Shaping a nanobody against a DUF4130 domain-containing protein

How can a binder cover exposed hydrophobic side chains while accommodating the positive charges beside them? This site on a DUF4130 domain-containing protein from Eubacteriales sets leucines and phenylalanines among arginines, lysines and histidines. All structures and binding effects described here come from computation, not experiment.

Target sequence: MIHYYYDGTFDGLLTCVYESYYGVEPPDRIFRSKNMQQSILDKNIDIVTDSEKASKVYEAICEKISYDALRNVYHAYLSELDNIDTYILRYLRIGFKKGKSVDLYLTSEEVLKVHSAAKKVRTESHLMLGLLRFKKLKGGLYYAPYSPVYNITVLISDHFVRRLSDQFWIIHDTKRNFAAVYNTSKCVFTDLPAELQYQSAKTDDQFEELWKNYFNSICIKDRVNPKLQKQNMPQKYWKYLVEKQ

Starting nanobody: QVQLVESGGGLVQAGGSLRLSCAASGSILSNYIMGWYRQAPGKQRELVAAILNEVVTYYADSVKGRFTISRGNAKNTVYLQMNSLSVEDTAVYYCAAHDPRVVYIEDEENEQEYWGQGTQVTVSS

Backbone model:
Amino acid sequence: MIHYYYDGTFDGLLTCVYESYYGVEPPDRIFRSKNMQQSILDKNIDIVTDSEKASKVYEAICEKISYDALRNVYHAYLSELDNIDTYILRYLRIGFKKGKSVDLYLTSEEVLKVHSAAKKVRTESHLMLGLLRFKKLKGGLYYAPYSPVYNITVLISDHFVRRLSDQFWIIHDTKRNFAAVYNTSKCVFTDLPAELQYQSAKTDDQFEELWKNYFNSICIKDRVNPKLQKQNMPQKYWKYLVEKQ
Amino acid sequence: QVQLVESGGGLVQAGGSLRLSCAASGSILSNYIMGWYRQAPGKQRELVAAILNEVVTYYADSVKGRFTISRGNAKNTVYLQMNSLSVEDTAVYYCAAHDPRVVYIEDEENEQEYWGQGTQVTVSS
């Protein structure tokens, strides 16, 4: 069997899709990490993320299939469900043959799996808009720890940029140690270092000071920080991926 | 003003079942998220299940497959069917209504968020 391994980013997944058409051999399965046990009978190919190849796949999905298909793929990717990346590839292969009508093939296992995963992600995102709780710290930082089932922090952050636009805040996925961080003008996404986790601080004041110092640091370096790039989407497509939530 | 009243709590033996009800005494706006929470002595309140309109949107891992959230025919009542109860399910259970358009802050009064007074569930061995 032929296995693709990629870095777990959406651009990395789309690079896998590109290589499945133009590379040496199409994969039987796609995996996010080499943490998985590898068989010596399988051919394992490391796919290096390429933003130009990913961008071409973005364009192909939108032009040859639909914006709805791009949204379904992105939301299904965020589900992190078992084998979802392989189902996304198979869904896109059907979509590139069928065009927009791919989403009408509800008896297809590949279409059903992608739609089901995407629905689960959208549902949790919508729920969390009303369930997320911020703790207001004494220095004015708003902190919202939560443990979502799906990787939804990117999807919900735009809502709070609008609704809590005048406050410094952090939405912290404590399951993934991943956060949306906002300073009244810019929202960035980052893995949090262990020293910035709330339970590691001795006081709320210490937590706020560490966070503010860290945020200023990542804002200066955000163009060169690979972890800030992990969830980045081209600005052109962002609107279509979150608006219909 | 909306008021939420829970009922159906009580004492039950392990392995047994209870059905909690949450009745709204006013009109609940469309698109409110209805949730069941629980709080055991000395522990933080935790979300158990949530429903938006007629679509179930959440179950805590500890209750998946055992608890079912639903709405009544008149849509002013929310139920929590609790099966296969264990001692770890002992808590005060609260019904809540949340408007997803509102940003909720701990320790502040949040308009458009409503909580019931709670109903005790005690599971004996």

Numbering runs sequentially along each chain, without an antibody scheme. Every change is in the binder, and each mutant is built on and compared with the best design so far.

1. What does the larger, aromatic side chain of T57Y do in CDR2? Result: Computed binding stays about level. Binder T57 rests against T123 and L127 on a target helix, whereas tyrosine finds no lasting partner. The threonine contacts therefore seem dispensable. The starting design stays.

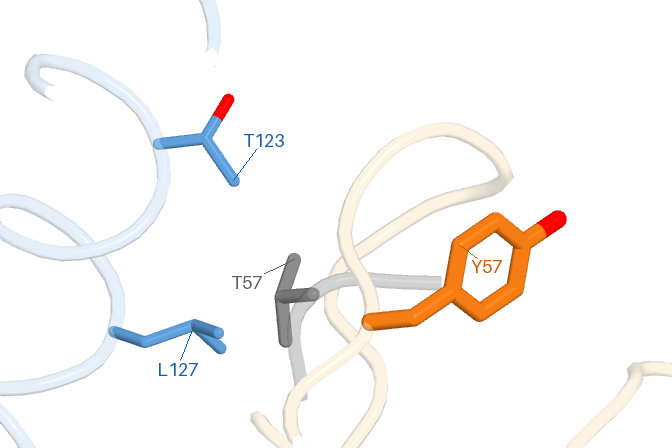
T57Y beside target T123 and L127, with the old side chain gray, the new one orange and target residues blue. Here and below, any dashes link polar atoms that lie close in one sampled model; only those that persist from model to model count as bonds in the text.

2. What happens when N53D+V56R adds opposite charges to CDR2? Result: The pair is expected to enhance affinity. Binder V56 only grazes target T123, while the longer arginine packs against it. Position 53 has no stable contact before or after, and binder H98 loses its hydrogen bond to target R133. This comparison cannot credit either change alone, and both are carried forward.

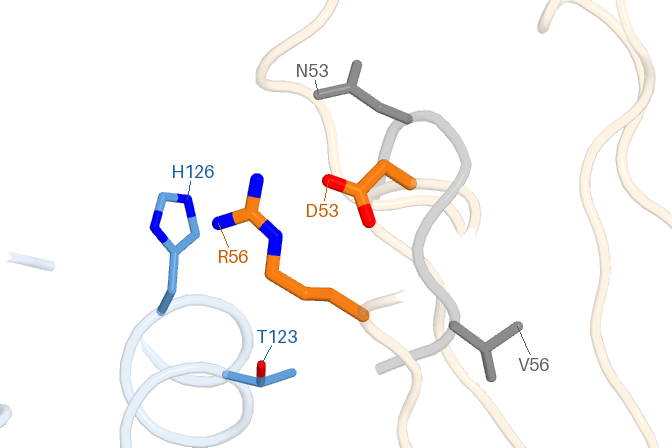
N53D+V56R with target T123 and H126.

3. How does Y58F+V103P fare, removing a CDR2 hydroxyl and placing proline in CDR3? Result: It ranks lower and is set aside. Binder position 58 still brushes target E124 and L127, but no longer V149. Proline keeps valine's contacts with target F134, F160 and R163 and adds L164. Binder Y37 gains a hydrogen bond to target R133, but binder Y104 stops packing against target G130. Proline may constrain the loop unfavorably, though the missing hydroxyl could also matter.

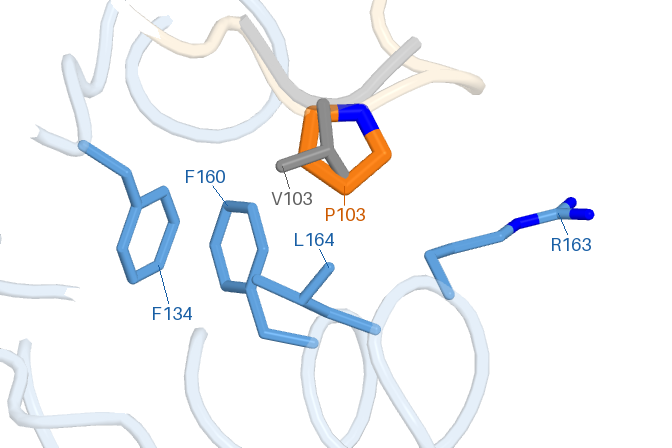
V103P with target F134, F160, R163 and L164.

4. Does N110Y, an amide-to-aromatic change in CDR3, matter? Result: Predicted affinity is essentially unchanged. Asparagine only skims target R133 and tyrosine makes no consistent contact, suggesting a peripheral position. N110 is retained.

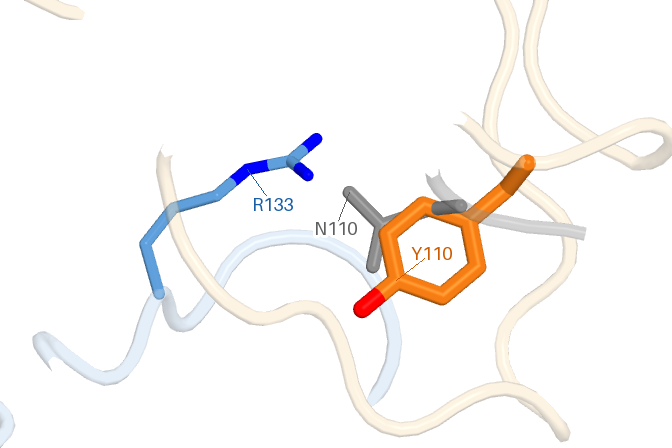
N110Y with target R133.

5. What follows when Y104H puts a smaller ring in CDR3? Result: Computed binding goes down. Tyrosine lies against target G130 and R133. Histidine trades that packing for a hydrogen bond to the G130 backbone, while keeping the main-chain bond to target F134. Binder V103 also gains contact with target L164. Glycine leaves room for a broad ring, and covering it may be worth more than these gains. Y104 stays.

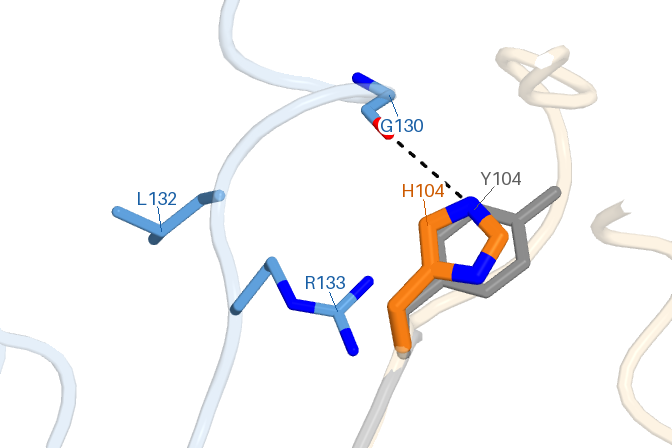
Y104H with target G130, L132 and R133.

6. What about the conservative pair T57V+E106D, in CDR2 and CDR3? Result: The mutant ranks about the same and is not adopted. Valine, like threonine here, lightly touches target T123 and L127. The shorter acid at binder position 106 exchanges packing against target K135 for a salt bridge with R133. Its backbone hydrogen bond to target F134 persists, perhaps explaining why either acid serves.

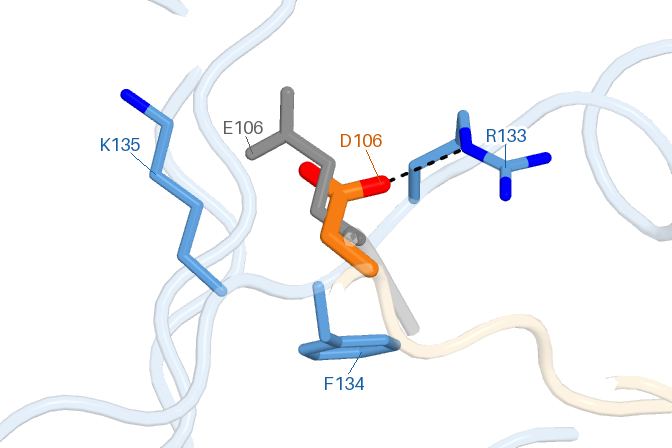
E106D with target R133, F134 and K135.

7. How does R56S+H98K compare, taking a positive charge from CDR2 and adding one to CDR3? Result: It underperforms in silico and is dropped. Serine makes only glancing contact with target T123 and L127. Binder H98 sits against target L131, whereas lysine loses that contact and brings its charge near target R133. Repulsion is a plausible cause.

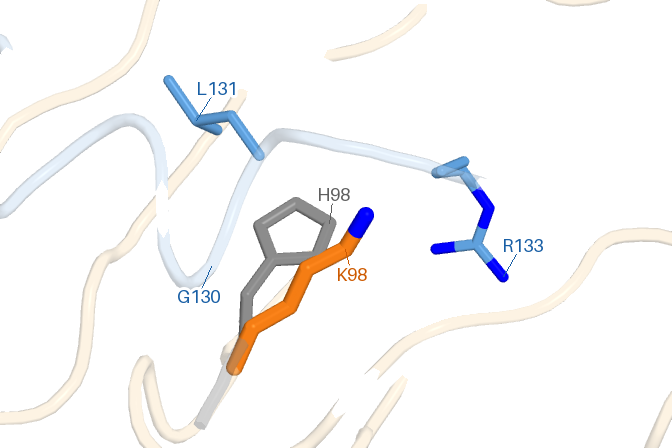
H98K with target G130, L131 and R133.

8. What is the effect of T57H+Y104D, with a ring in CDR2 and an acid in CDR3? Result: The pair is expected to reduce affinity sharply and is rejected. No reliable binding arrangement emerges, so the new contacts are unknown. Binder position 57 tolerates other substitutions, which points tentatively to the loss of the Y104 ring from target G130 and R133.

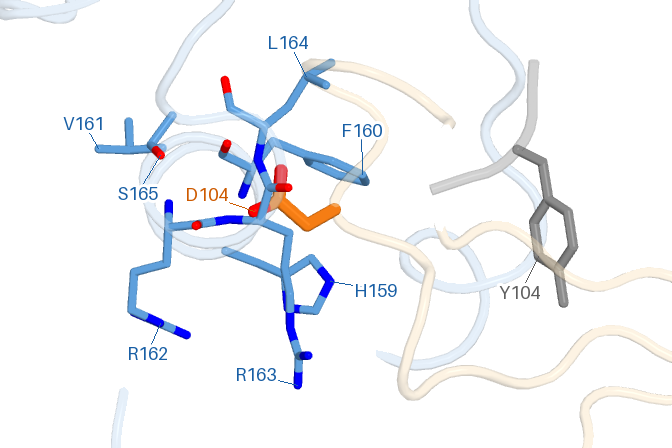
Y104D, with the mutant laid onto the earlier design's pose and target H159 through S165 drawn.

9. What does R56S do alone? Result: Computed binding holds roughly steady, and R56 stays. Here serine packs against target T123 as arginine does, so neither length nor charge appears essential. This implicates H98K in mutant 7 and cautions against crediting arginine's charge in mutant 2.

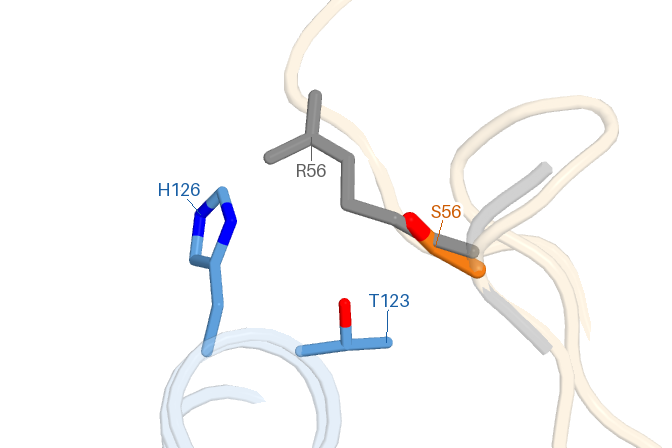
R56S with target T123 and H126.

10. Does I28T, a smaller and more polar residue in CDR1, make a difference? Result: It ranks higher and is carried forward. Neither residue holds a contact with the target. Elsewhere, binder I33, L47 and L52 gain packing against target H126, L127 and T123, respectively, while binder I33 leaves target L131 and binder R56 leaves target T123. The effect may be indirect, as contacts at position 28 do not explain it.

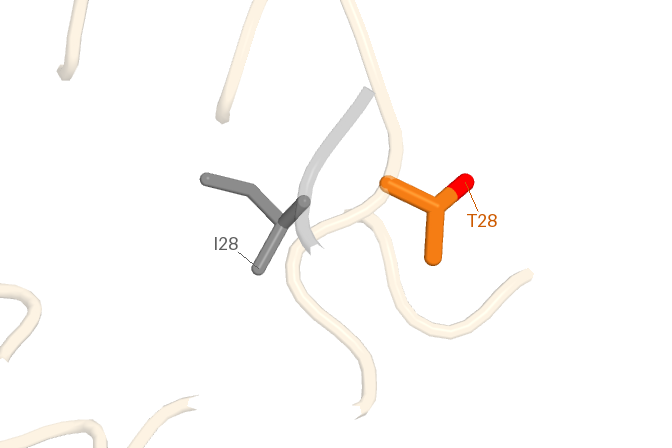
I28T, with the old binder laid onto the new pose and no target residue near enough to draw.

11. What comes of shortening neighboring CDR2 residues with E54D+V55G? Result: Computed binding goes up, and both changes are kept. Neither position engages the target steadily, before or after. However, binder D53 gains a hydrogen bond to target H126, and binder R56 shifts its packing from target H126 to T123. Glycine's flexibility might let the loop settle differently, but the two changes are not tested separately.

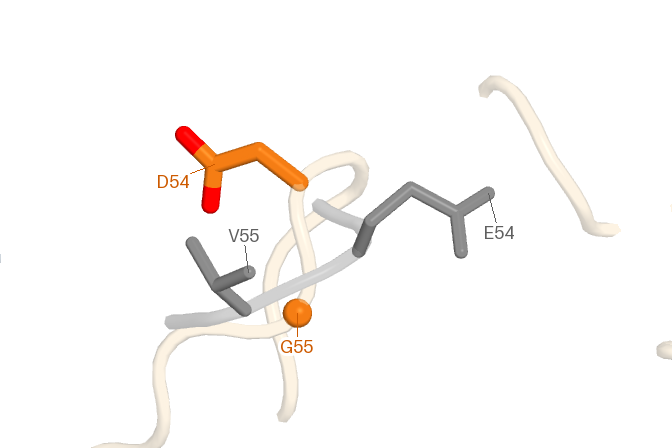
E54D+V55G, with no target residue near enough to draw.

12. How does R56K+Y58R, which makes CDR2 more positive, perform? Result: It is expected to hurt binding and is not kept. Lysine lacks arginine's hydrogen bond to the backbone of target R122 and scarcely reaches T123. Binder R58 preserves packing against target L127 and adds a salt bridge with E124. In CDR3, binder R101 loses a backbone hydrogen bond to target R163, and binder E106 loses packing against target R133. These losses apparently outweigh the new charge pair.

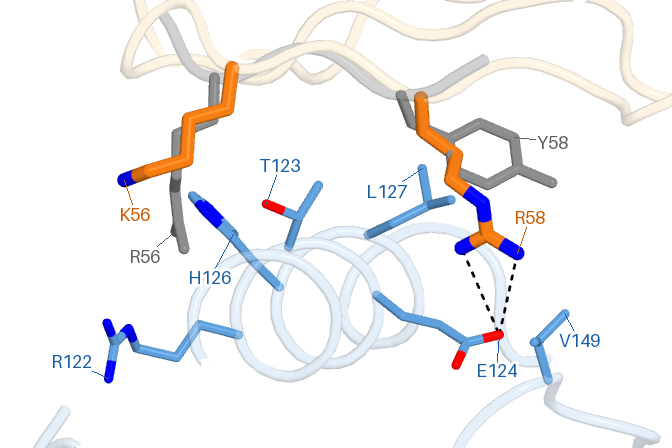
R56K+Y58R with target R122, T123, E124, H126, L127 and V149.

13. What happens with A50L+P100N, enlarging a CDR2 residue and replacing a CDR3 proline? Result: The mutant ranks far lower and is discarded. Leucine packs against target L127 and L131, where alanine only grazes L127. Asparagine retains proline's contact with target L129 and its backbone hydrogen bond to H159. Binder H98 and E106 lose packing against target G130 and R133, respectively. Crowding or a looser loop could contribute, but the contacts do not fully explain so large a drop.

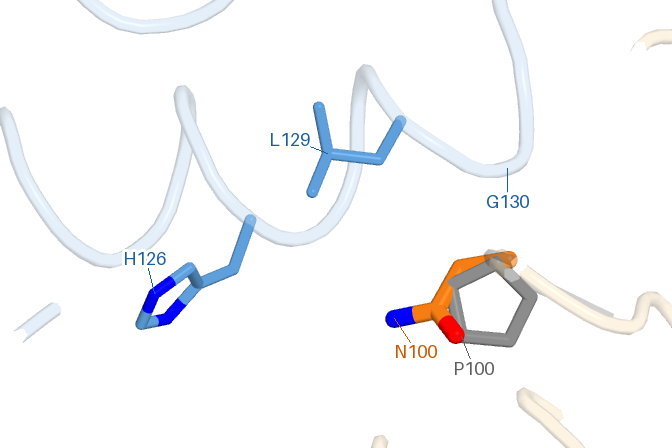
P100N with target H126, L129 and G130.

14. What does I33Q+V103D do by making CDR1 and CDR3 more polar? Result: Computed binding goes down steeply, and the pair is rejected. Beforehand, binder I33 lies against target H126 and L127, and binder V103 against target F134, F160 and R163. The mutant cannot be placed with confidence. Burying polar groups against leucine and phenylalanine is probably costly, even with an arginine nearby, though neither change is isolated.

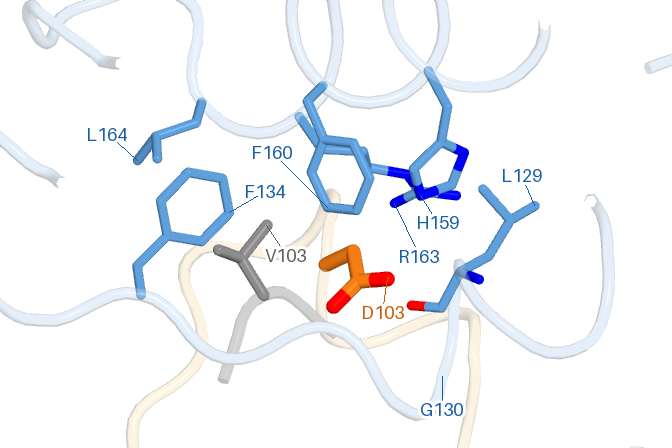
V103D, with the mutant laid onto the earlier design's pose near target F134, F160, R163 and their neighbors.

The best design overall is mutant 11, carrying I28T+N53D+E54D+V55G+V56R. It ranks far higher than the start, and its interface is predicted with confidence.

Final nanobody: QVQLVESGGGLVQAGGSLRLSCAASGSTLSNYIMGWYRQAPGKQRELVAAILDDGRTYYADSVKGRFTISRGNAKNTVYLQMNSLSVEDTAVYYCAAHDPRVVYIEDEENEQEYWGQGTQVTVSS

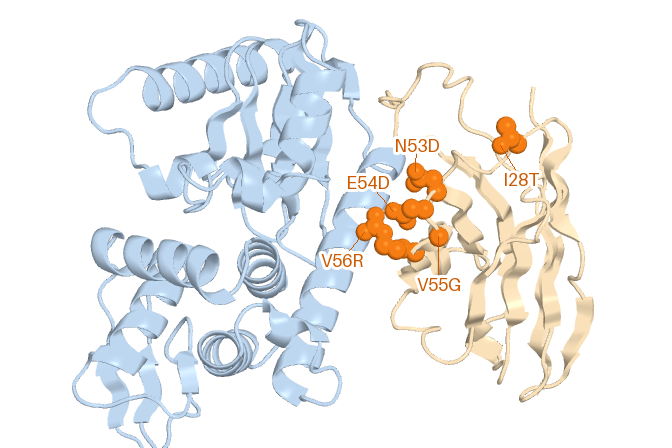
The final complex, with the target pale blue, the binder pale orange and side chains that differ from the start as orange spheres.

What does this target want from a binder? The predictions favor a CDR3 with hydrophobic V103 against target F134 and F160, a broad Y104 ring over target G130 and R133, and I105 against target Y142. Backbone hydrogen bonds join binder Y104 and E106 to target F134, and binder P100 to target H159. Target R133 is met by binder H98 and acidic E113.

Along the target helix bearing T123, H126 and L127, they favor packing from binder I33, L52 and Y58, plus a hydrogen bond from D53. Binder T28 and the D54/G55 pair seem to help indirectly, while positions 57 and 110 are tolerant and 56 accepts serine.

The predictions argue against lysine at binder position 98 and smaller residues at 104. On the evidence of paired changes only, they also disfavor polar residues at 33 and 103, proline at 103, and added bulk at 50 with loss of P100.